Minibinder design against a Paenibacillus alginolyticus nucleotidyltransferase family protein

The site on this nucleotidyltransferase family protein from Paenibacillus alginolyticus is chemically mixed. Aromatic and aliphatic side chains lie among serines, an asparagine and aspartates, so a binder has to cover greasy surface while accommodating polar groups that would otherwise bond to water.

Target sequence: MIMPKLIEAKSVKCSTIRSLNQSEISAIHDLYPLIVREFGPIEIILFGSKARGDHTEYSDVDLLIFTSAKDNWTNLSKLSSITFDVNIKYGTGLSCKIANVSQWEDPDYFTLPFPKNVREAAINIVL

Starting binder, a helical design of 94 residues: DEEDEELKELFKKFKPWLKKQMKKALEKLLKREEELDDEEYLELVQRTLRRIFREFLGGEGEGSEVYGELFAEFEEDLDDFAEEYYEVAEEKNQ

All structures and outcomes here are computed predictions about the interface, not measurements. Each design is made from, and compared with, the best one so far, called the template.

L to Y at position 44 is worth a look, because it sharply impairs predicted binding. In binder helix 2, L44 rests against target I88 and G91. The variant cannot be placed reliably, perhaps because tyrosine is too bulky so near the target backbone.

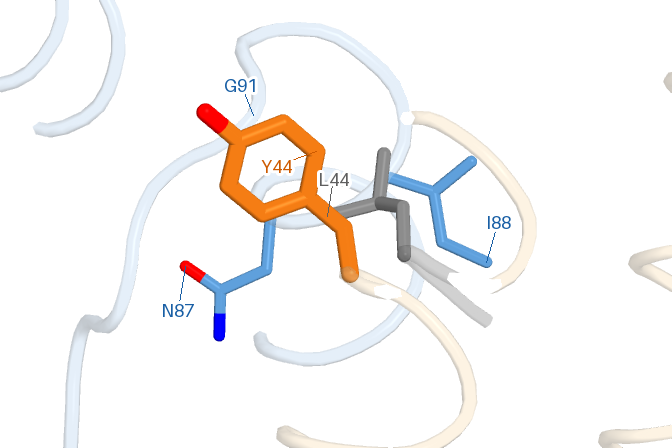
L to Y at position 44, with the old side chain gray, the new one orange, and target N87, I88 and G91 blue. The close-ups each come from a single predicted structure, whose polar contacts are dashed; the description keeps to bonds found in a majority of the models.

Consequence of Q to R at position 21, L to Y at 49, E to L at 55 and F to S at 56: greatly weakened predicted binding. In the template, Q21 and L49 meet target F84, E55 hydrogen-bonds to target S95, and F56 covers target W73 and S80. No dependable complex emerges to show which change matters.

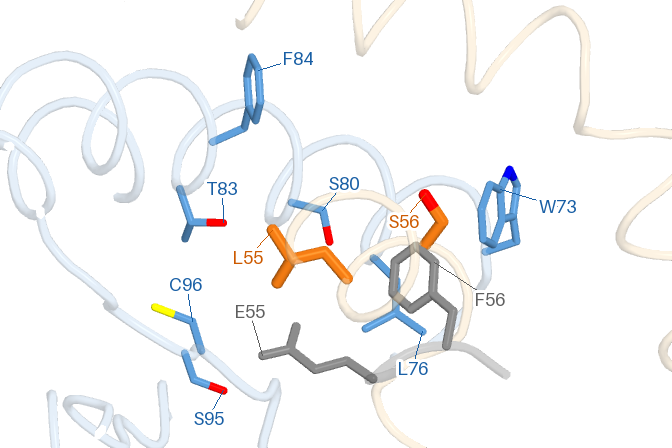
E to L at 55 and F to S at 56, overlaid on the template pose near target W73, S80 and S95.

Here's my read on E to K at position 3, L to F at 49, E to I at 55 and D to E at 79: probably a loss in predicted affinity. Binder I55 trades the hydrogen bond to target S95 for contact with L76, while binder F49 stays on target F84 and binder T48 leaves target I88. Positions 3 and 79 make no lasting contact.

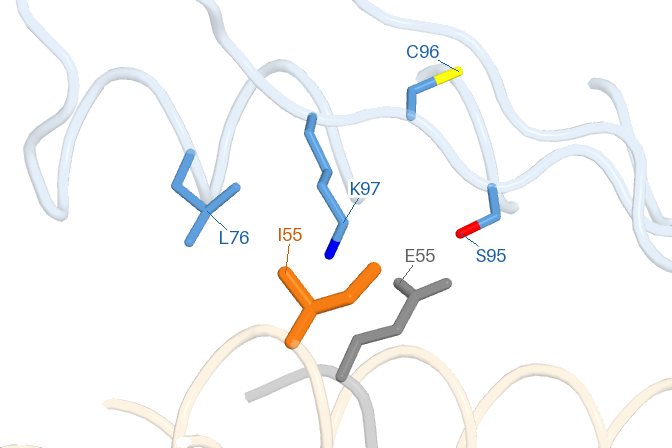
E to I at 55, with target L76, S95 and K97.

F to N at position 14 deserves a look, because it severely impairs modelled binding. Binder F14 only grazes target W73, so contacts hardly explain why the variant finds no settled position. The ring may help support helix 1.

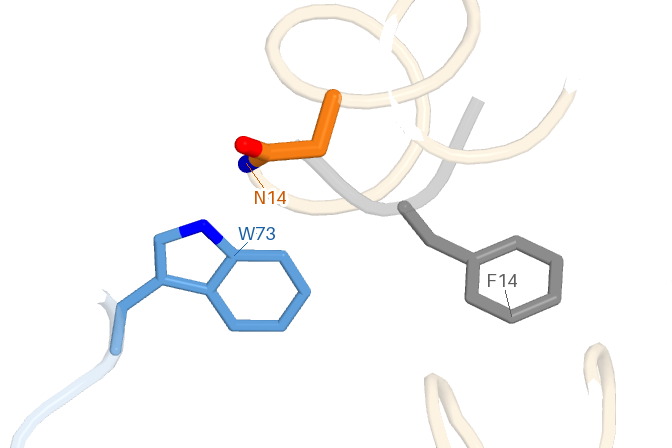
F to N at 14, overlaid on the template pose beside target W73.

Consequence of K to I at position 13 and F to N at 56: much weaker predicted binding. Both original side chains lie against target W73, and the variant has no reliable placement. Uncovering that indole is a plausible cost, though neither change is isolated.

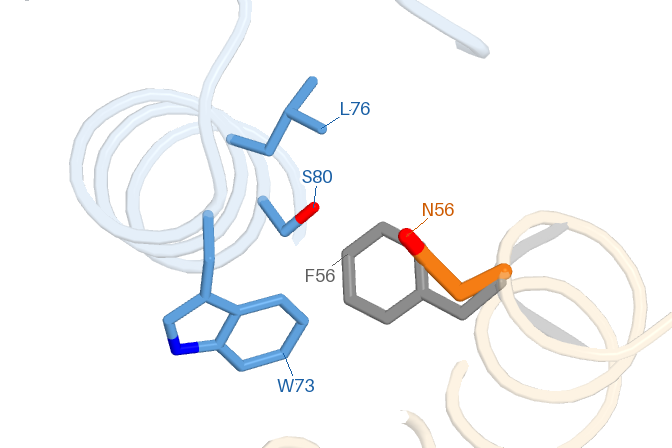
F to N at 56, overlaid on the template pose near target W73, L76 and S80.

My read on Q to S at position 21: probably a large loss in computed affinity. Binder Q21 reaches target F84 from helix 1. Serine may be too short to do so, although the modelled complex is too uncertain to confirm it.

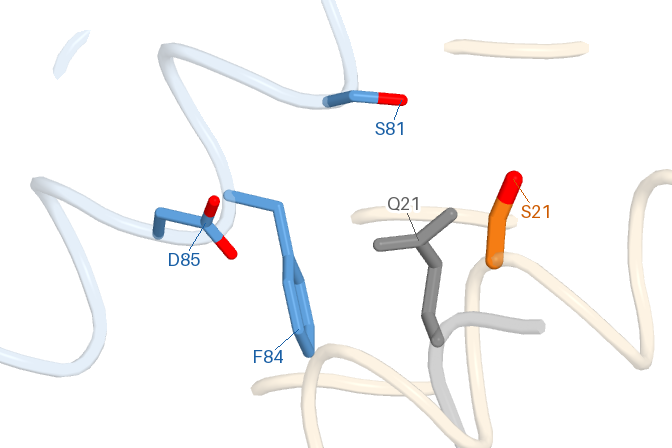
Q to S at 21, overlaid on the template pose near target S81, F84 and D85.

W to S at position 17 with Y to F at 41 merits a look, because it badly impairs predicted binding. Binder W17 touches target S80 and hydrogen-bonds to S81 and the S77 backbone, while binder Y41 meets target I88. No trustworthy pose results, and I suspect the more drastic change, removing the indole.

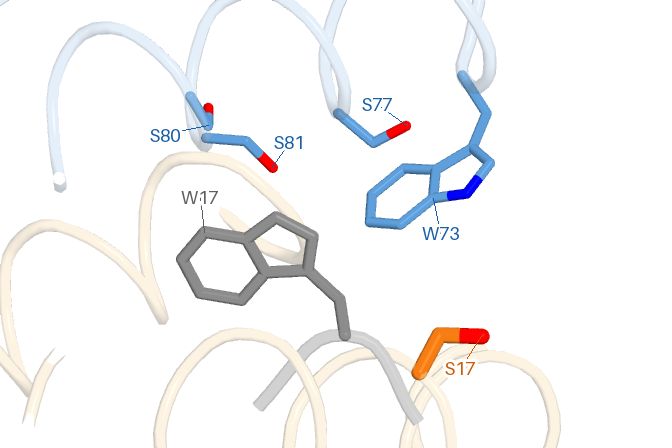
W to S at 17, overlaid on the template pose near target S77, S80 and S81.

Consequence of T to N at position 48: greatly strengthened predicted binding. Threonine lies against target F84 and I88, whereas asparagine keeps F84 and hydrogen-bonds to target N87. Amides can both donate and accept hydrogen bonds, which likely suits this pairing. Binder K28 also gains a salt bridge to target D85. This design becomes the template.

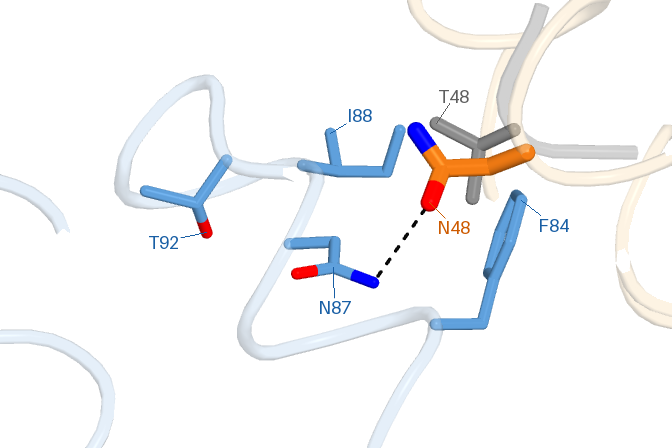
T to N at 48, with target F84, N87, I88 and T92.

Here's my read on K to V at position 28 with Y to F at 41: probably a gain in predicted affinity. Binder V28 gives up the salt bridge to target D85 and joins binder F41 on target I88, which Y41 also touched. A greasier surround may suit that isoleucine. Binder N48 adds a hydrogen bond to the target T92 backbone. Both changes carry forward.

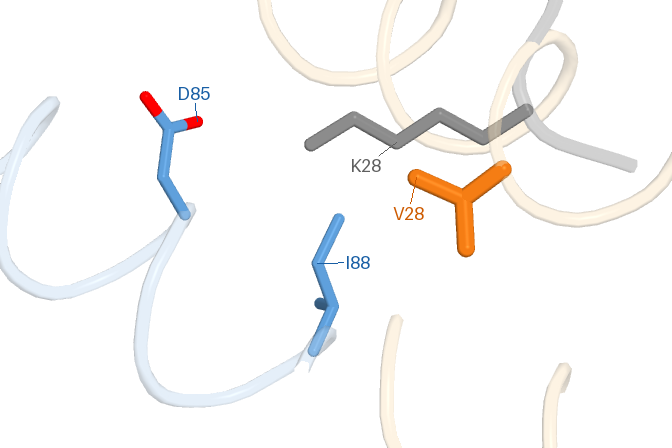
K to V at 28, with target D85 and I88.

A to T at position 25, L to V at 44, N to D at 48 and E to L at 55 are worth a look, because together they impair predicted binding. Binder D48 keeps the bond to target N87 but loses F84 and the T92 backbone, possibly because aspartate lacks a donor. Binder V44 only brushes target G91, L55 swaps target S95 for L76 and K97, and position 25 stays marginal.

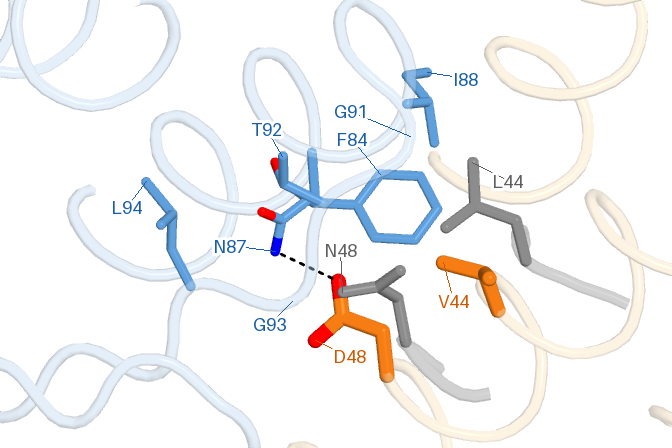
N to D at 48 and L to V at 44, with target F84, N87, G91 and T92.

Consequence of A to E at position 25 and F to M at 56: much weaker modelled binding, with no dependable pose. Binder A25 sits at the edge of target F84 and I88, where a charge may be unwelcome. Methionine may also replace poorly a ring spanning target W73, L76, S77 and S80.

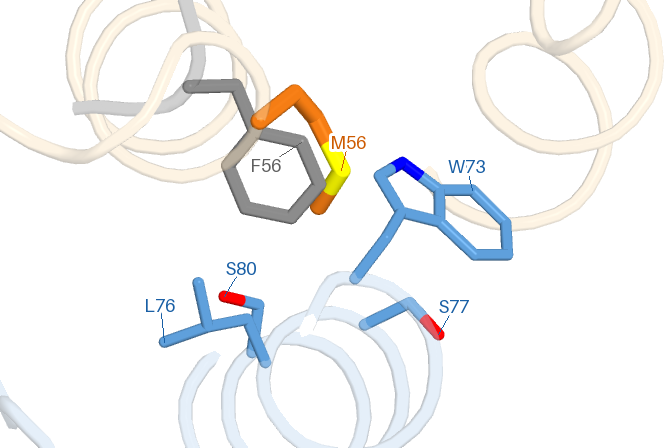
F to M at 56, overlaid on the template pose near target W73, L76, S77 and S80.

My read on L to F at position 44 with G to N at 61: probably a large loss in predicted affinity. Binder F44 spreads from target G91 onto N87, I88 and T92, but binder N48 loses its bond to the target backbone. Crowding would fit the tyrosine result too, though the loop change at 61, without steady target contact, could contribute.

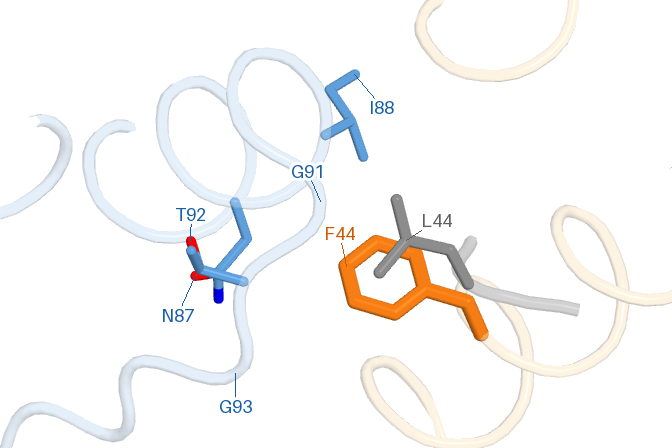
L to F at 44, with target N87, I88, G91 and T92.

W to F at position 17, E to G at 35, I to L at 52 and E to V at 55 deserve a look, because together they improve predicted binding. Binder F17 lies across target S77, S80 and S81 without the indole's hydrogen bonds, and binder K24 now bonds to S81, perhaps compensating. Binder V55 exchanges target S95 for nonpolar L76, binder L52 keeps the contact with target F84, and loop position 35 remains uninvolved. All four enter the template.

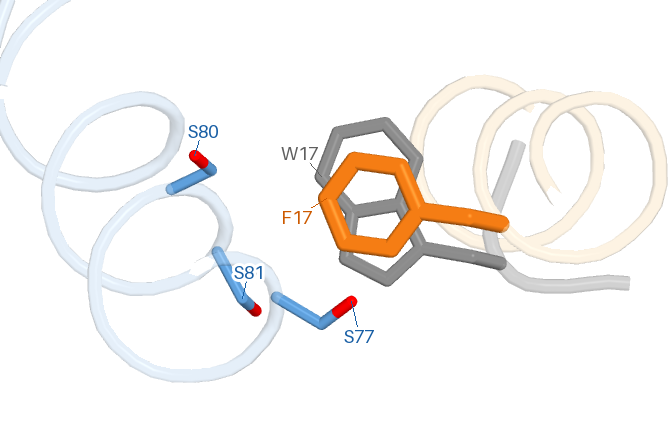
W to F at 17, with target S77, S80 and S81.

Consequence of F to R at position 14, F to L at 17, V to I at 28 and L to P at 44: greatly weakened predicted binding. Binder L17 leaves the target serines and joins binder R14 on target W73, which loses binder L10 and K13. Binder I28 still meets target I88, but P44 loses its contacts and may distort helix 2.

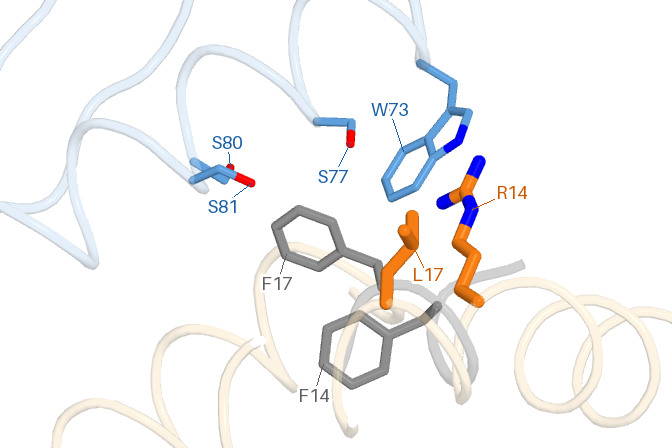
F to L at 17 and F to R at 14, with target W73, S77, S80 and S81.

Here's my read on L to F at position 10: probably no real difference in predicted affinity. Either side chain rests on target W73, so the ring seems to add little. The template keeps leucine.

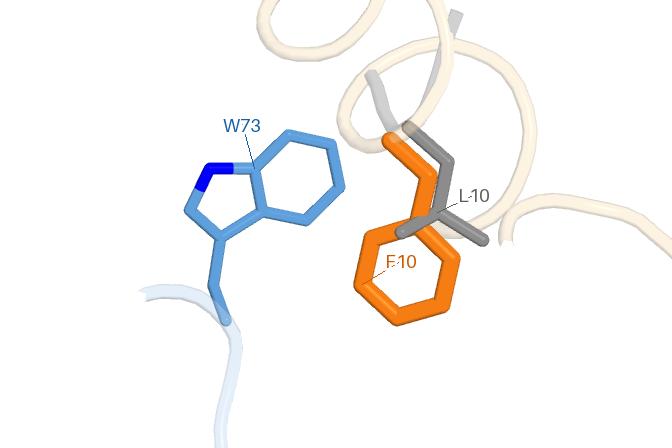
L to F at 10, with target W73.

F to P at position 17, A to G at 25, L to F at 44 and F to I at 56 merit a look, because they severely impair computed binding. The rings covering the target serines and W73 are gone, bulk is added beside target G91, and the placement becomes unreliable. Proline and glycine may also destabilize helix 1.

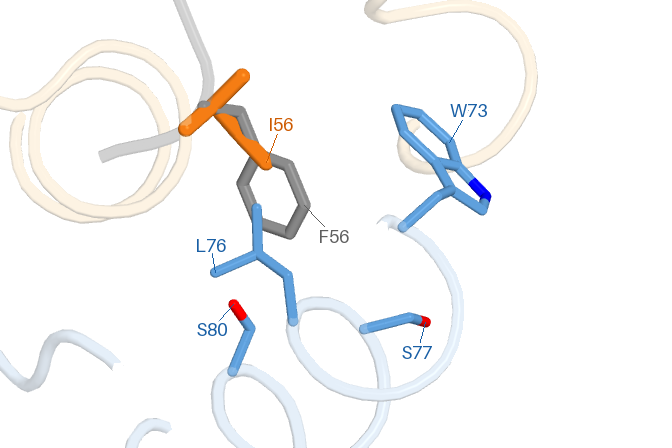
F to I at 56, with target W73, L76, S77 and S80.

Consequence of F to Q at position 17, K to N at 24, N to L at 48 and R to T at 51: far weaker predicted binding. These changes remove the ring over the target serines, the amide bonding to target N87 and T92, and side chains bridging to target D85 and D60. No credible complex remains, and the costs cannot be separated.

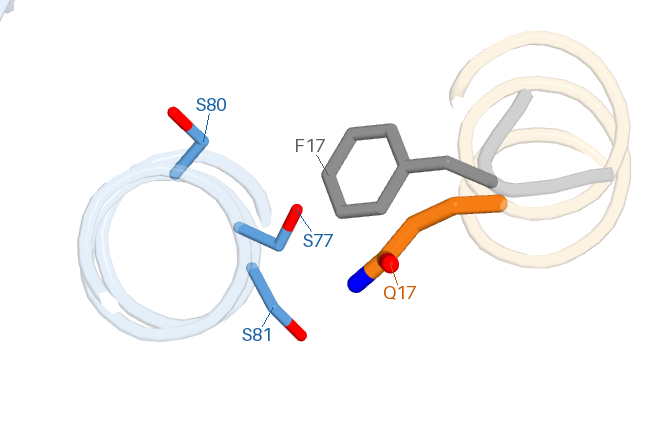
F to Q at 17, overlaid on the template pose near target S77, S80 and S81.

My read on K to S at position 13, Q to W at 21, L to V at 52 and F to S at 56: probably unchanged predicted affinity. Binder V52 leaves target F84, and binder S13 and S56 touch only target W73. Binder W21, however, extends from target F84 onto S80 and S81, hydrogen-bonding to the latter, while binder F14 and F17 settle on W73. These gains may offset the losses. The template stays.

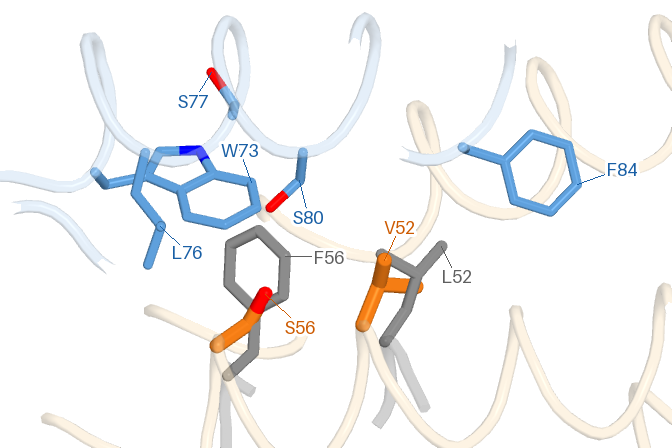
F to S at 56 and L to V at 52, with target W73, L76, S80 and F84.

F to V at position 17 with A to V at 25 is worth a look, because it impairs predicted binding. Binder V17 scarcely reaches the target, leaving the serines largely uncovered. Binder V25 makes fuller contact with target F84 but may push its neighbors away, since binder V28 loses target I88, L52 loses target F84, and N48 loses the target T92 backbone.

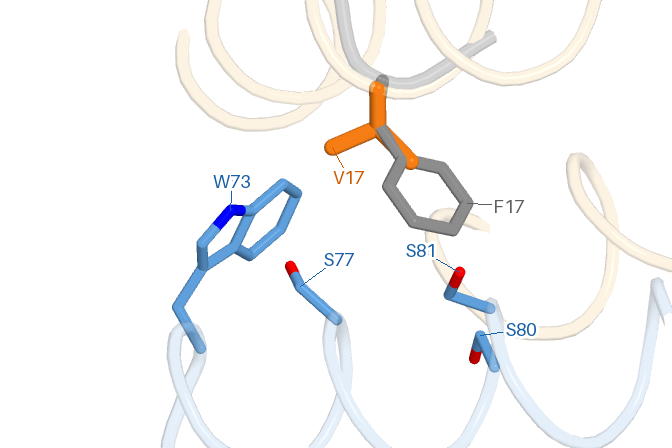
F to V at 17, with target W73, S77, S80 and S81.

The best design overall carries F17, V28, G35, F41, N48, L52 and V55, and is predicted to bind far better than the start, with a confidently modelled interface.

Final sequence: DEEDEELKELFKKFKPFLKKQMKKALEVLLKREEGLDDEEFLELVQRNLRRLFRVFLGGEGEGSEVYGELFAEFEEDLDDFAEEYYEVAEEKNQ

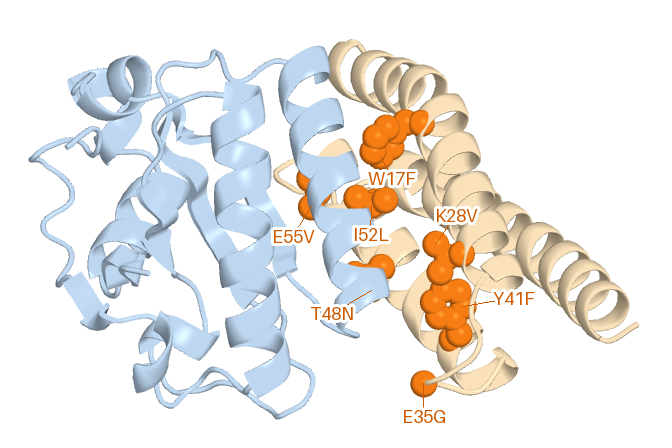
The final complex, with the target pale blue, the binder pale orange, and side chains that differ from the start as orange spheres.

The predictions favor nonpolar cover for the target's exposed hydrophobic residues, edged with specific polar contacts. The clearest preference is asparagine at binder position 48, bonding to target N87 and the T92 backbone. Target I88 is enclosed by binder V28, F41, L44 and V45, and target F84 by binder Q21, L49 and L52. Phenylalanine suits position 17, over the target serines, and position 56, against target W73 and L76. Binder K24 pairs with target D85, and binder R51 and R54 with target D60. Apart from N48, the retained changes are supported only in groups.

The predictions disfavor aromatic bulk at binder position 44, serine at 21 and asparagine at 14. Designs with helical prolines or without a ring at 17 also fare worse, always alongside other changes. Replacing F56 is tolerated only in the design that also carries W21, so that ring is best kept unless other contacts make up for it.